The target is a bacterial thioredoxin, a member of a family of small proteins that reduce disulfide bonds. The site on it brings together a long loop near the N terminus, a short helix and the edge of a strand.

The target's sequence is: MEHLTLDTFKTKVFDFENSKEWKFEGDKPCIIDFYADWCGPCKMVAPILEELSKEYDGKVDIYKIDTEKEQELAGVFGIRSIPSILFVPMNAQPQMAAGALPKNAFEQAIKEVLSVEK

The binder is a nanobody, which starts as: QVQLQESGGGVVGPGGSLRLACAFSGRLSRITELAWFRQTPGEERDFVAAIAVFVVETSYGDFVEGRFTITRDNAKNTVNLQMNFLKPEDTADYYCAAIRYSPSGDYEYYWGQGTQVTVSS

Structure prediction before any mutation:
Amino acid sequence: MEHLTLDTFKTKVFDFENSKEWKFEGDKPCIIDFYADWCGPCKMVAPILEELSKEYDGKVDIYKIDTEKEQELAGVFGIRSIPSILFVPMNAQPQMAAGALPKNAFEQAIKEVLSVEK
Amino acid sequence: QVQLQESGGGVVGPGGSLRLACAFSGRLSRITELAWFRQTPGEERDFVAAIAVFVVETSYGDFVEGRFTITRDNAKNTVNLQMNFLKPEDTADYYCAAIRYSPSGDYEYYWGQGTQVTVSS
Repeated sequence: MEHLTLDTFKTKVFDFENSKEWKFEGDKPCIIDFYADWCGPCKMVAPILEELSKEYDGKVDIYKIDTEKEQELAGVFGIRSIPSILFVPMNAQPQMAAGALPKNAFEQAIKEVLSVEK
Repeated sequence: QVQLQESGGGVVGPGGSLRLACAFSGRLSRITELAWFRQTPGEERDFVAAIAVFVVETSYGDFVEGRFTITRDNAKNTVNLQMNFLKPEDTADYYCAAIRYSPSGDYEYYWGQGTQVTVSS
């Protein structure tokens, strides 16, 4: 799974420096995992996202953001707890879920928020 | 610089409704939240409502108790507060705010001039 930095986030997801409102730059819906290496629940989410990345290859992009390295990205999205999972549809504002999710909760969000079927 | 201008304040009877509007302009990049606060003379500003700019999220102060609704109109660059079932204790100056996350890691608040709401018994 690809890790986003400030620069790659701006090009692949959203350029908050030059936009007054949410404007998604990507060509597919995506999931973004805000995590840190010290976070136990984040480690439980990681293998679930690896499975989903393979199952939804070509339909949903899955990214990670290390909140210890990318403090600016965490601040812009007001991250107060980790993991925080951002679900980014093509045609609407993204939705954030706080805390670790089981796989079936991810699958539900992919269907309902991202409008993607398996 | 972000500029904000409130409107829609006035006098209303208890149980009545008002709709406040806040027009914002200027440098809008990095604005992460838009909010309403209120203040009575001699007191600190109280949080009323906020709407996130980048994600689907709203929040309200406890005293709102489901009576107010914050919305945003991106085409008009406005944030609105629908206030229903108004009580005399809602009497205050209402301020719009824009919250910017600066490159230095600080949350900066930009304020409008305020609009008076008076709920007379």

Numbering runs sequentially along each chain, without an antibody scheme. On the target, the loop includes Phe14 to Trp22, the helix Gln71 to Phe77, and the strand and its approach Gln93 to Met96. Every swap is in the nanobody's binding loops, CDR1, CDR2 and CDR3. The structures are computed, so read every effect on binding as a prediction rather than a measurement.

The first variant makes two CDR3 swaps, Y101N and Y107Q. Tyr101 rests against the target's Glu72, Gly75 and Val76, while Tyr107 hydrogen-bonds to the backbone of Gly75. The modelled interaction gets weaker. Asn101 keeps only the Gly75 contact, and Gln107 just grazes target Arg80. Reduced coverage of the helix probably outweighs a new hydrogen bond from framework Asn74 to target Glu21.

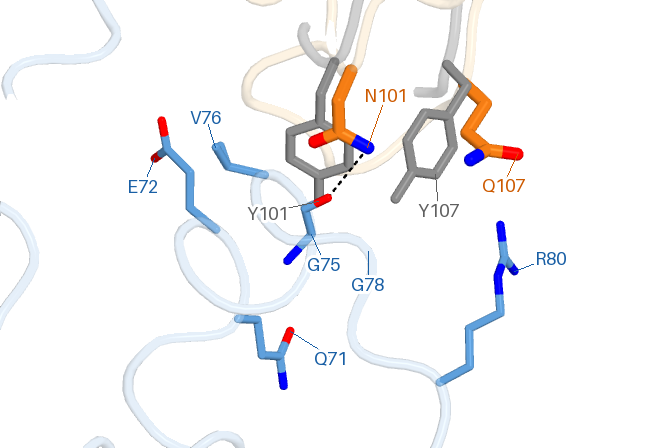
Y101N and Y107Q near target Glu72, Gly75, Val76 and Arg80, with old side chains gray, new ones orange and target residues blue. Only one of the repeated predictions is pictured each time, with dashes for its possible hydrogen bonds; some don't hold up in repeat predictions, and the text doesn't count them.

Next, S29Y is paired with F54W. Ser29 in CDR1 touches target Glu17, and Phe54 in CDR2 sits among the target's Phe14, Phe16 and Val76. The pair is predicted to impair binding severely. Tyr29 adds a hydrogen bond to target Glu72, but Trp54 trades Phe16 and Val76 for the target's Lys20, Glu21 and Trp22. The binder's Arg30 also loses its salt bridge to Glu17, and its Leu28 leaves Lys20. The added bulk may push the loops out of position.

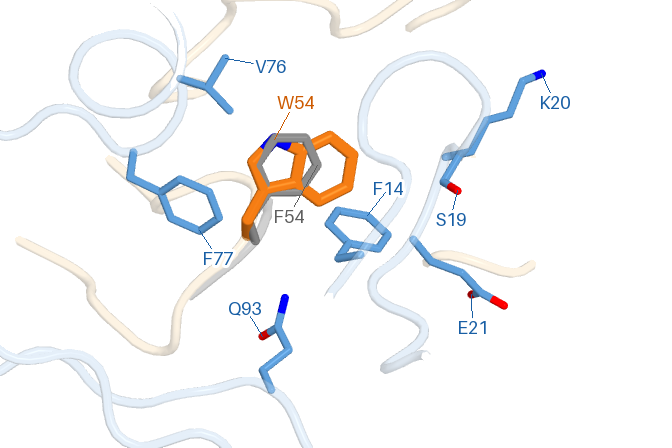
F54W among target Phe14, Lys20, Glu21 and Val76.

R30L and T32S both fall in CDR1, where Arg30 forms salt bridges with target Glu17 and Glu72, and Thr32 touches target Val76. The modelled interaction gets far weaker, and the nanobody has no dependable placement. Removing a positive charge between two acidic side chains is a plausible cause, though the smaller residue at 32 could contribute.

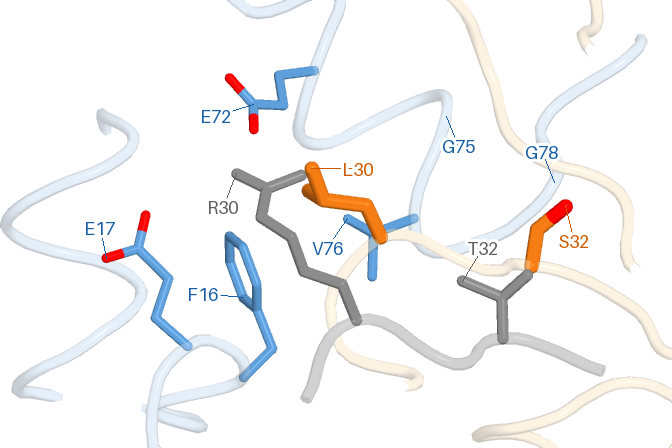
R30L and T32S beside target Glu17, Glu72 and Val76.

Again from the starting design come S29L and V53T. Ser29 contacts only Glu17 on the target, and Val53 in CDR2 hydrogen-bonds through its backbone to target Gln93. This variant is predicted to improve binding and becomes the best design so far, carrying both swaps forward. Leu29 lies along the target's Glu17, Asn18, Ser19 and Lys20, and Thr53 keeps the backbone bond, although binder Phe54 loses target Phe16. Leucine's wider reach is the likelier explanation, but neither swap is tested alone.

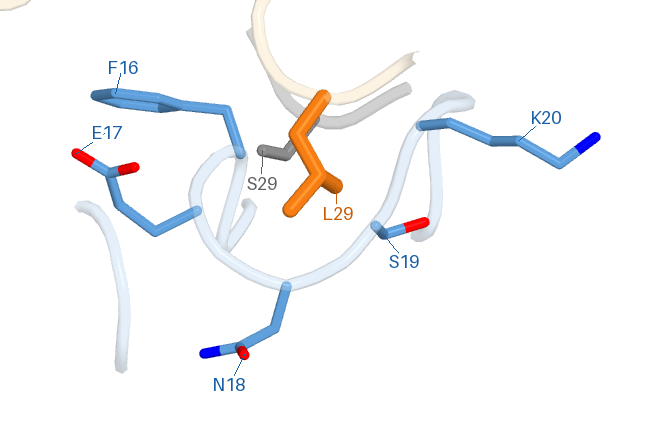
S29L alongside the target loop from Phe16 to Lys20.

On that background, R30E reverses the charge facing target Glu17 and Glu72, while Y101A removes the ring lying on the target helix. Together they are predicted to be strongly deleterious. No reliable complex emerges, but a glutamate would be expected to repel both acids, and alanine offers the helix little surface.

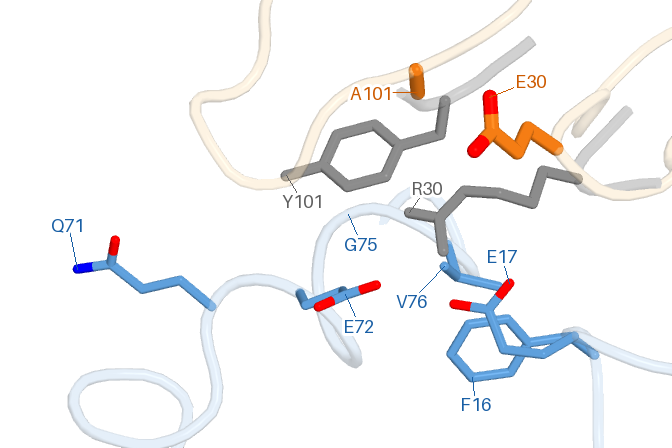
R30E and Y101A, overlaid on the earlier design's pose, near target Glu17, Glu72 and Val76.

Another variant combines F54M with Y107S. Phe54 now touches target Phe14 and Val76, and Tyr107 still bonds to the backbone of target Gly75. Predicted binding diminishes sharply, leaving the binder's position uncertain. Flexible methionine may be a poor substitute for a flat ring, and serine is probably too short to make tyrosine's hydrogen bond.

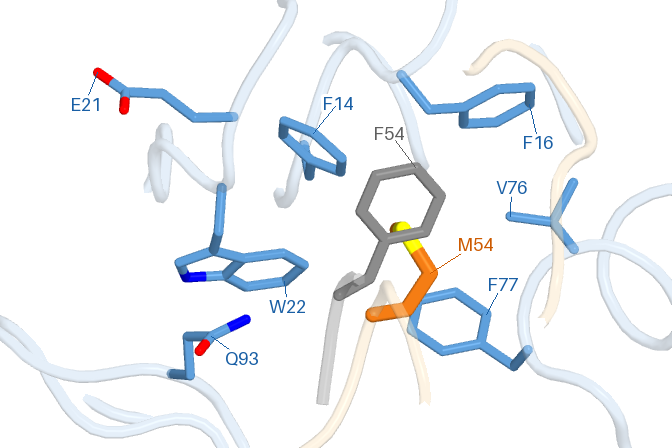
F54M with target Phe14, Phe16, Trp22 and Val76.

T32Y and Y101R change two residues that share target Val76, with Tyr101 also covering target Glu72 and Gly75. The modelled interaction gets much weaker. There is no trustworthy arrangement to inspect, but a ring at 32 may crowd the helix, and arginine may suit its nonpolar patch poorly despite the nearby acid.

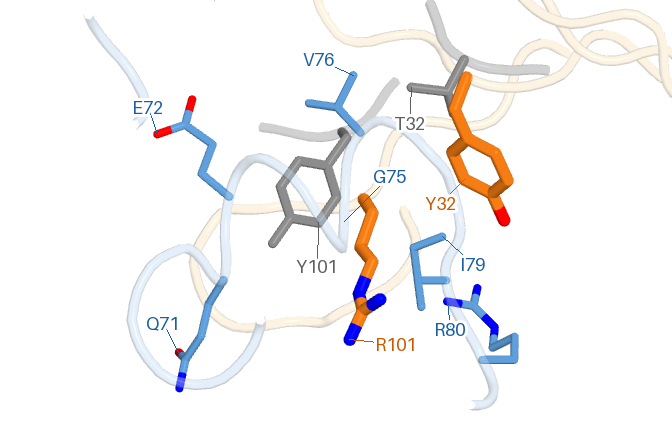
T32Y and Y101R, placed on the earlier design's pose, beside target Glu72, Gly75 and Val76.

F54I and V55P alter neighbors in CDR2: Phe54, against target Phe14 and Val76, and Val55, against target Phe77. These swaps are predicted to impair binding greatly, and the model cannot place the nanobody with confidence. Isoleucine lacks the aromatic face, while proline restricts the backbone and could reshape the loop.

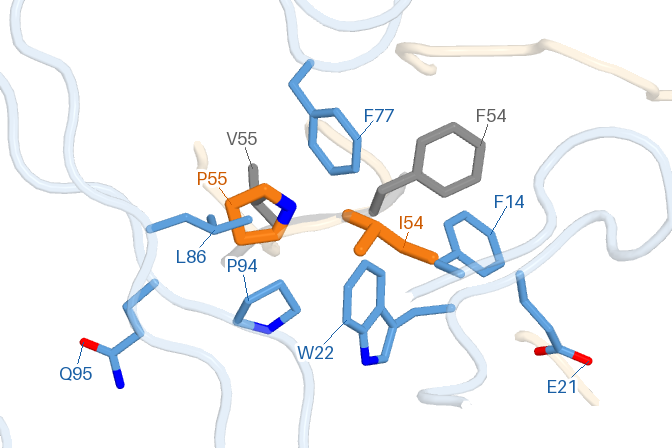
F54I and V55P, superimposed on the earlier design's pose, near target Phe14, Trp22 and Phe77.

The CDR3 tyrosines change again with Y101D and Y107F. Tyr101 covers part of the target helix, and Tyr107 bonds to it at Gly75. The combination is predicted to be highly deleterious, with no settled binding geometry. Aspartate would bring negative charge near target Glu72, and phenylalanine has no hydroxyl to donate a hydrogen bond. Either could be responsible.

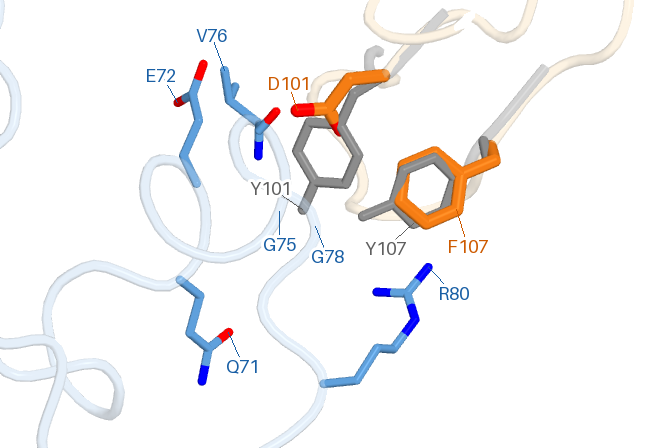
Y101D and Y107F, overlaid on the earlier design's pose, by target Glu72, Gly75 and Arg80.

Y101D is then paired with F54L, replacing Tyr101 on the target helix and Phe54 against target Phe14 and Val76. Here too the modelled interaction gets far weaker, and the new contacts cannot be read reliably. Leucine preserves hydrophobicity but not ring shape, although the aspartate alone might account for the loss.

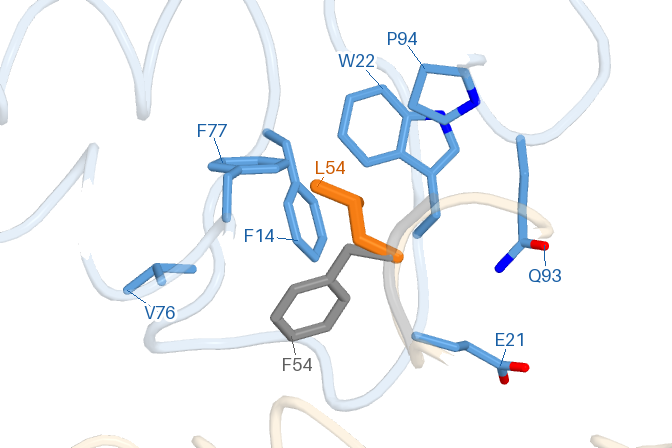
F54L, set on the earlier design's pose, among target Phe14, Trp22 and Val76.

T32Y and V56Y introduce two tyrosines. Thr32 touches target Val76, while Val56 in CDR2 lies against target Gln93 and Gln95 and shares a backbone hydrogen bond with Pro94 between them. The variant is predicted to diminish binding drastically, and yields no convincing complex. One or both positions may lack room for a large ring.

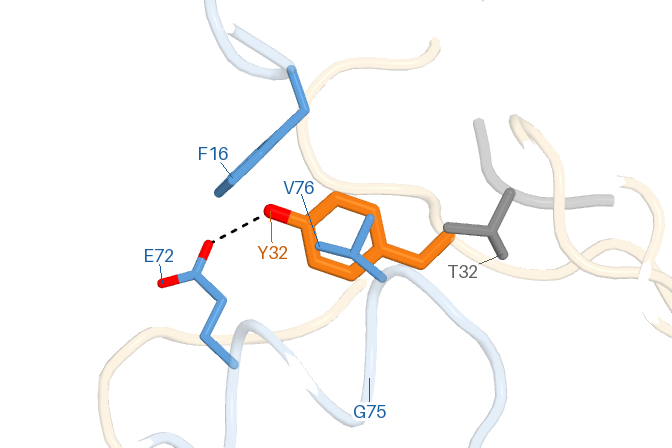
T32Y near target Phe16, Glu72, Gly75 and Val76.

With L29Y and V55N, the residues replaced are Leu29, stretched along target Glu17 to Lys20, and Val55, touching target Phe77. Predicted binding is heavily impaired, and how the partners meet is unresolved. Tyrosine may fit the loop less well than leucine, and polar asparagine is an unlikely partner for a phenyl ring.

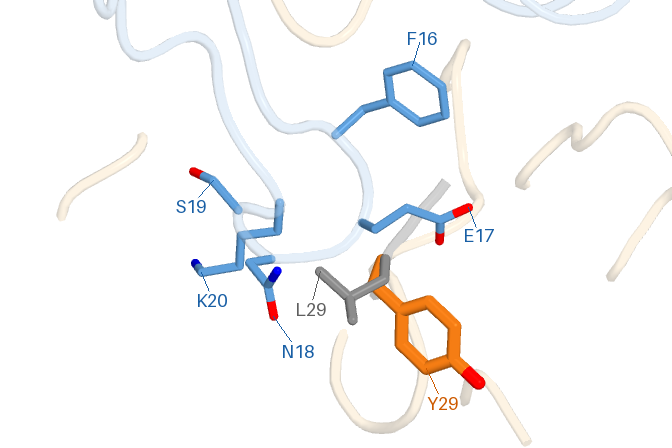
L29Y, overlaid on the earlier design's pose, along target Phe16 to Lys20.

L29N and T32V follow, changing the same leucine on the target loop and the threonine beside target Val76. The pair is predicted to be about neutral, so neither swap is kept. Asn29 hydrogen-bonds to both the side chain and backbone of target Glu17, Val32 holds on to Val76, and binder Phe54 regains target Phe16. The polar bonds may make up for leucine's broader contact.

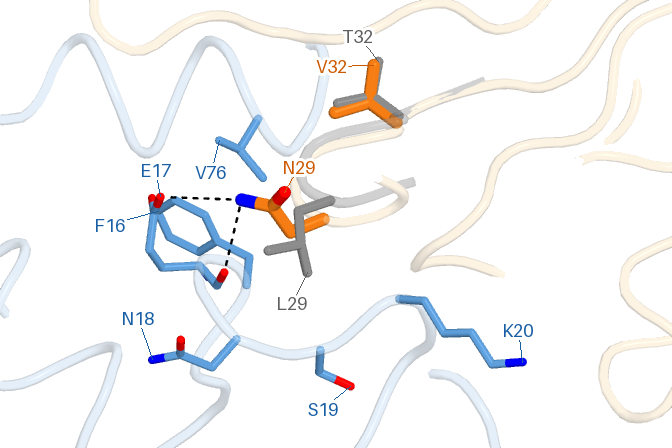
L29N and T32V with target Glu17, Lys20 and Val76.

The next swaps are E33A and Y101V. Glu33 in CDR1 has no consistent contact with the target, whereas Tyr101 touches its Glu72, Gly75 and Val76. The modelled interaction gets stronger, and both swaps join the best design so far. Val101 retains Gly75 and Val76, Ala33 makes no steady contact, and binder Phe54 picks up target Glu21. These contacts do not clearly explain the gain. A compact nonpolar residue may suffice at 101, and removing a negative charge may help near an acidic site.

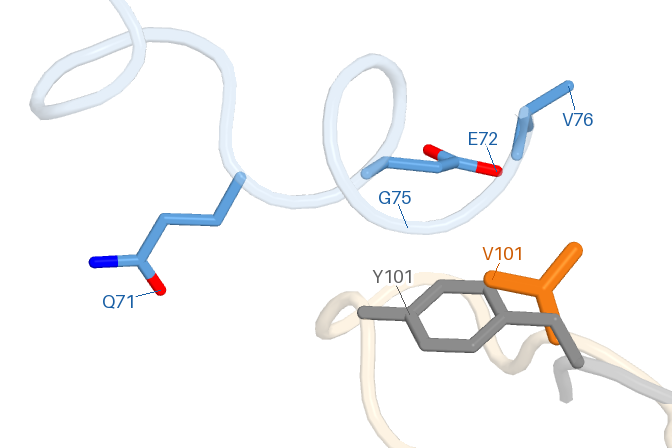
Y101V facing target Gln71, Glu72, Gly75 and Val76.

T32V returns alongside P103K. In the updated design, Thr32 hydrogen-bonds to the backbone of target Val76, and Pro103 in CDR3 only brushes target Glu72. This combination is predicted to boost binding, and both swaps are carried forward. Val32 nestles against Val76, which binder Val101 no longer touches, while Lys103 makes glancing contact with target Glu17 and Glu72. Charge attraction may help even without a salt bridge. The earlier neutral result with T32V involved a different partner and background, so the credit cannot be divided.

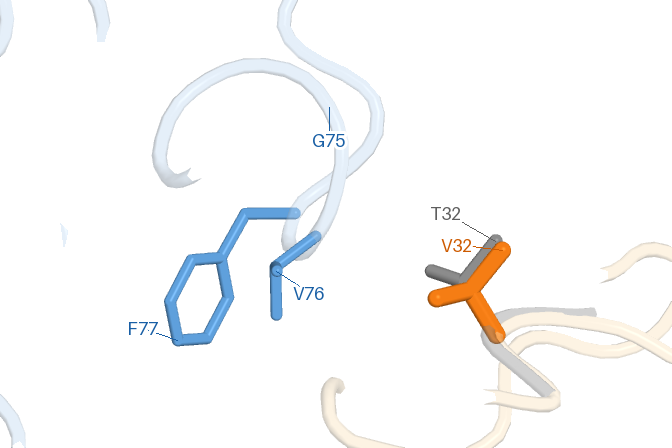
T32V next to target Gly75, Val76 and Phe77.

F54R and V55I revisit CDR2, where Phe54 now contacts the target's Phe14, Glu21, Trp22 and Val76, and Val55 meets target Gln95. The swaps are predicted to be severely deleterious, with no well-defined bound arrangement. Putting a charge into a largely hydrophobic cluster seems more disruptive than lengthening a valine, though the two are not separated.

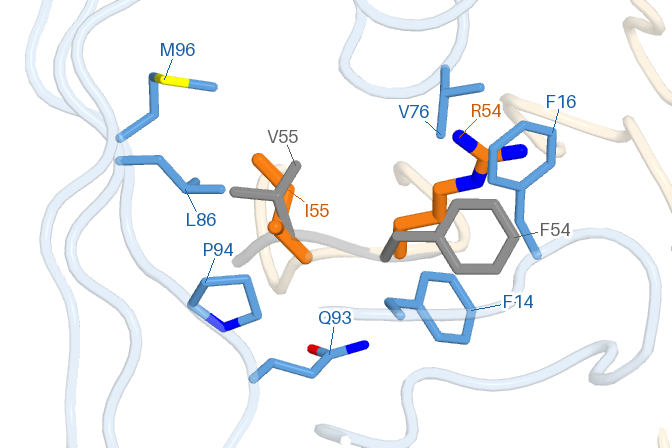
F54R and V55I, placed on the earlier design's pose, near target Phe14, Val76 and Pro94.

L29V and Y107E change Leu29, along target Glu17 to Lys20, and Tyr107, which both touches and hydrogen-bonds to target Gly75. The modelled interaction gets weaker, and the variant is set aside. Val29 merely skims the loop, and Glu107 exchanges Gly75 for a salt bridge with target Arg80. That bridge and some repacking elsewhere apparently fail to repay the lost contacts.

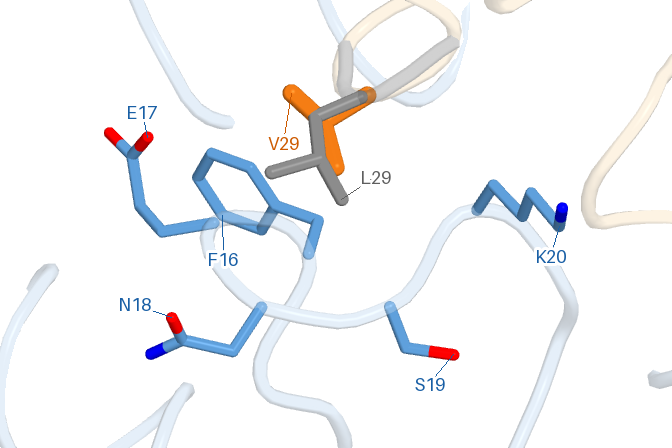
L29V beside target Phe16, Glu17, Asn18, Ser19 and Lys20.

The best design overall carries S29L, T32V, E33A, V53T, Y101V and P103K. It is predicted to bind far better than the start, with a confidently modelled interface.

Its sequence is: QVQLQESGGGVVGPGGSLRLACAFSGRLLRIVALAWFRQTPGEERDFVAAIATFVVETSYGDFVEGRFTITRDNAKNTVNLQMNFLKPEDTADYYCAAIRVSKSGDYEYYWGQGTQVTVSS

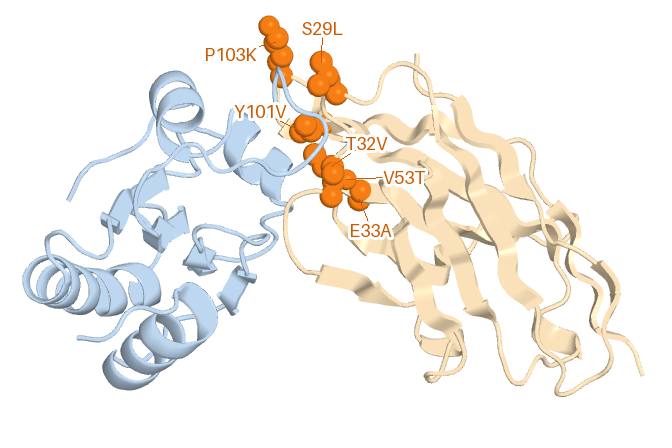
The whole final complex, with the target pale blue, the binder pale orange and side chains that differ from the start as orange spheres.

Against this target, the predictions favor a CDR1 with leucine at 29 to follow the target loop, arginine at 30 to bridge target Glu17 and Glu72, and a compact valine at 32 against target Val76. Asparagine may be an alternative at 29. In CDR2, they favor phenylalanine at 54 beside target Phe14 and Trp22, valines at 55 and 56, and backbone hydrogen bonds from 53 and 56 to target Gln93 and Pro94. In CDR3, valine at 101 and tyrosine at 107 suit the helix around target Gly75. Alanine at 33 and lysine at 103 suggest a preference for a more positive binder surface.

The predictions argue against replacing the binder's Arg30, Phe54 or Tyr107, placing large rings at 29, 32 or 56, or putting a charge at 101. Because every swap comes in a pair, each of these preferences is an inference. Together they point to well-fitted nonpolar side chains, intact backbone hydrogen bonds and positive charge facing the target's glutamates.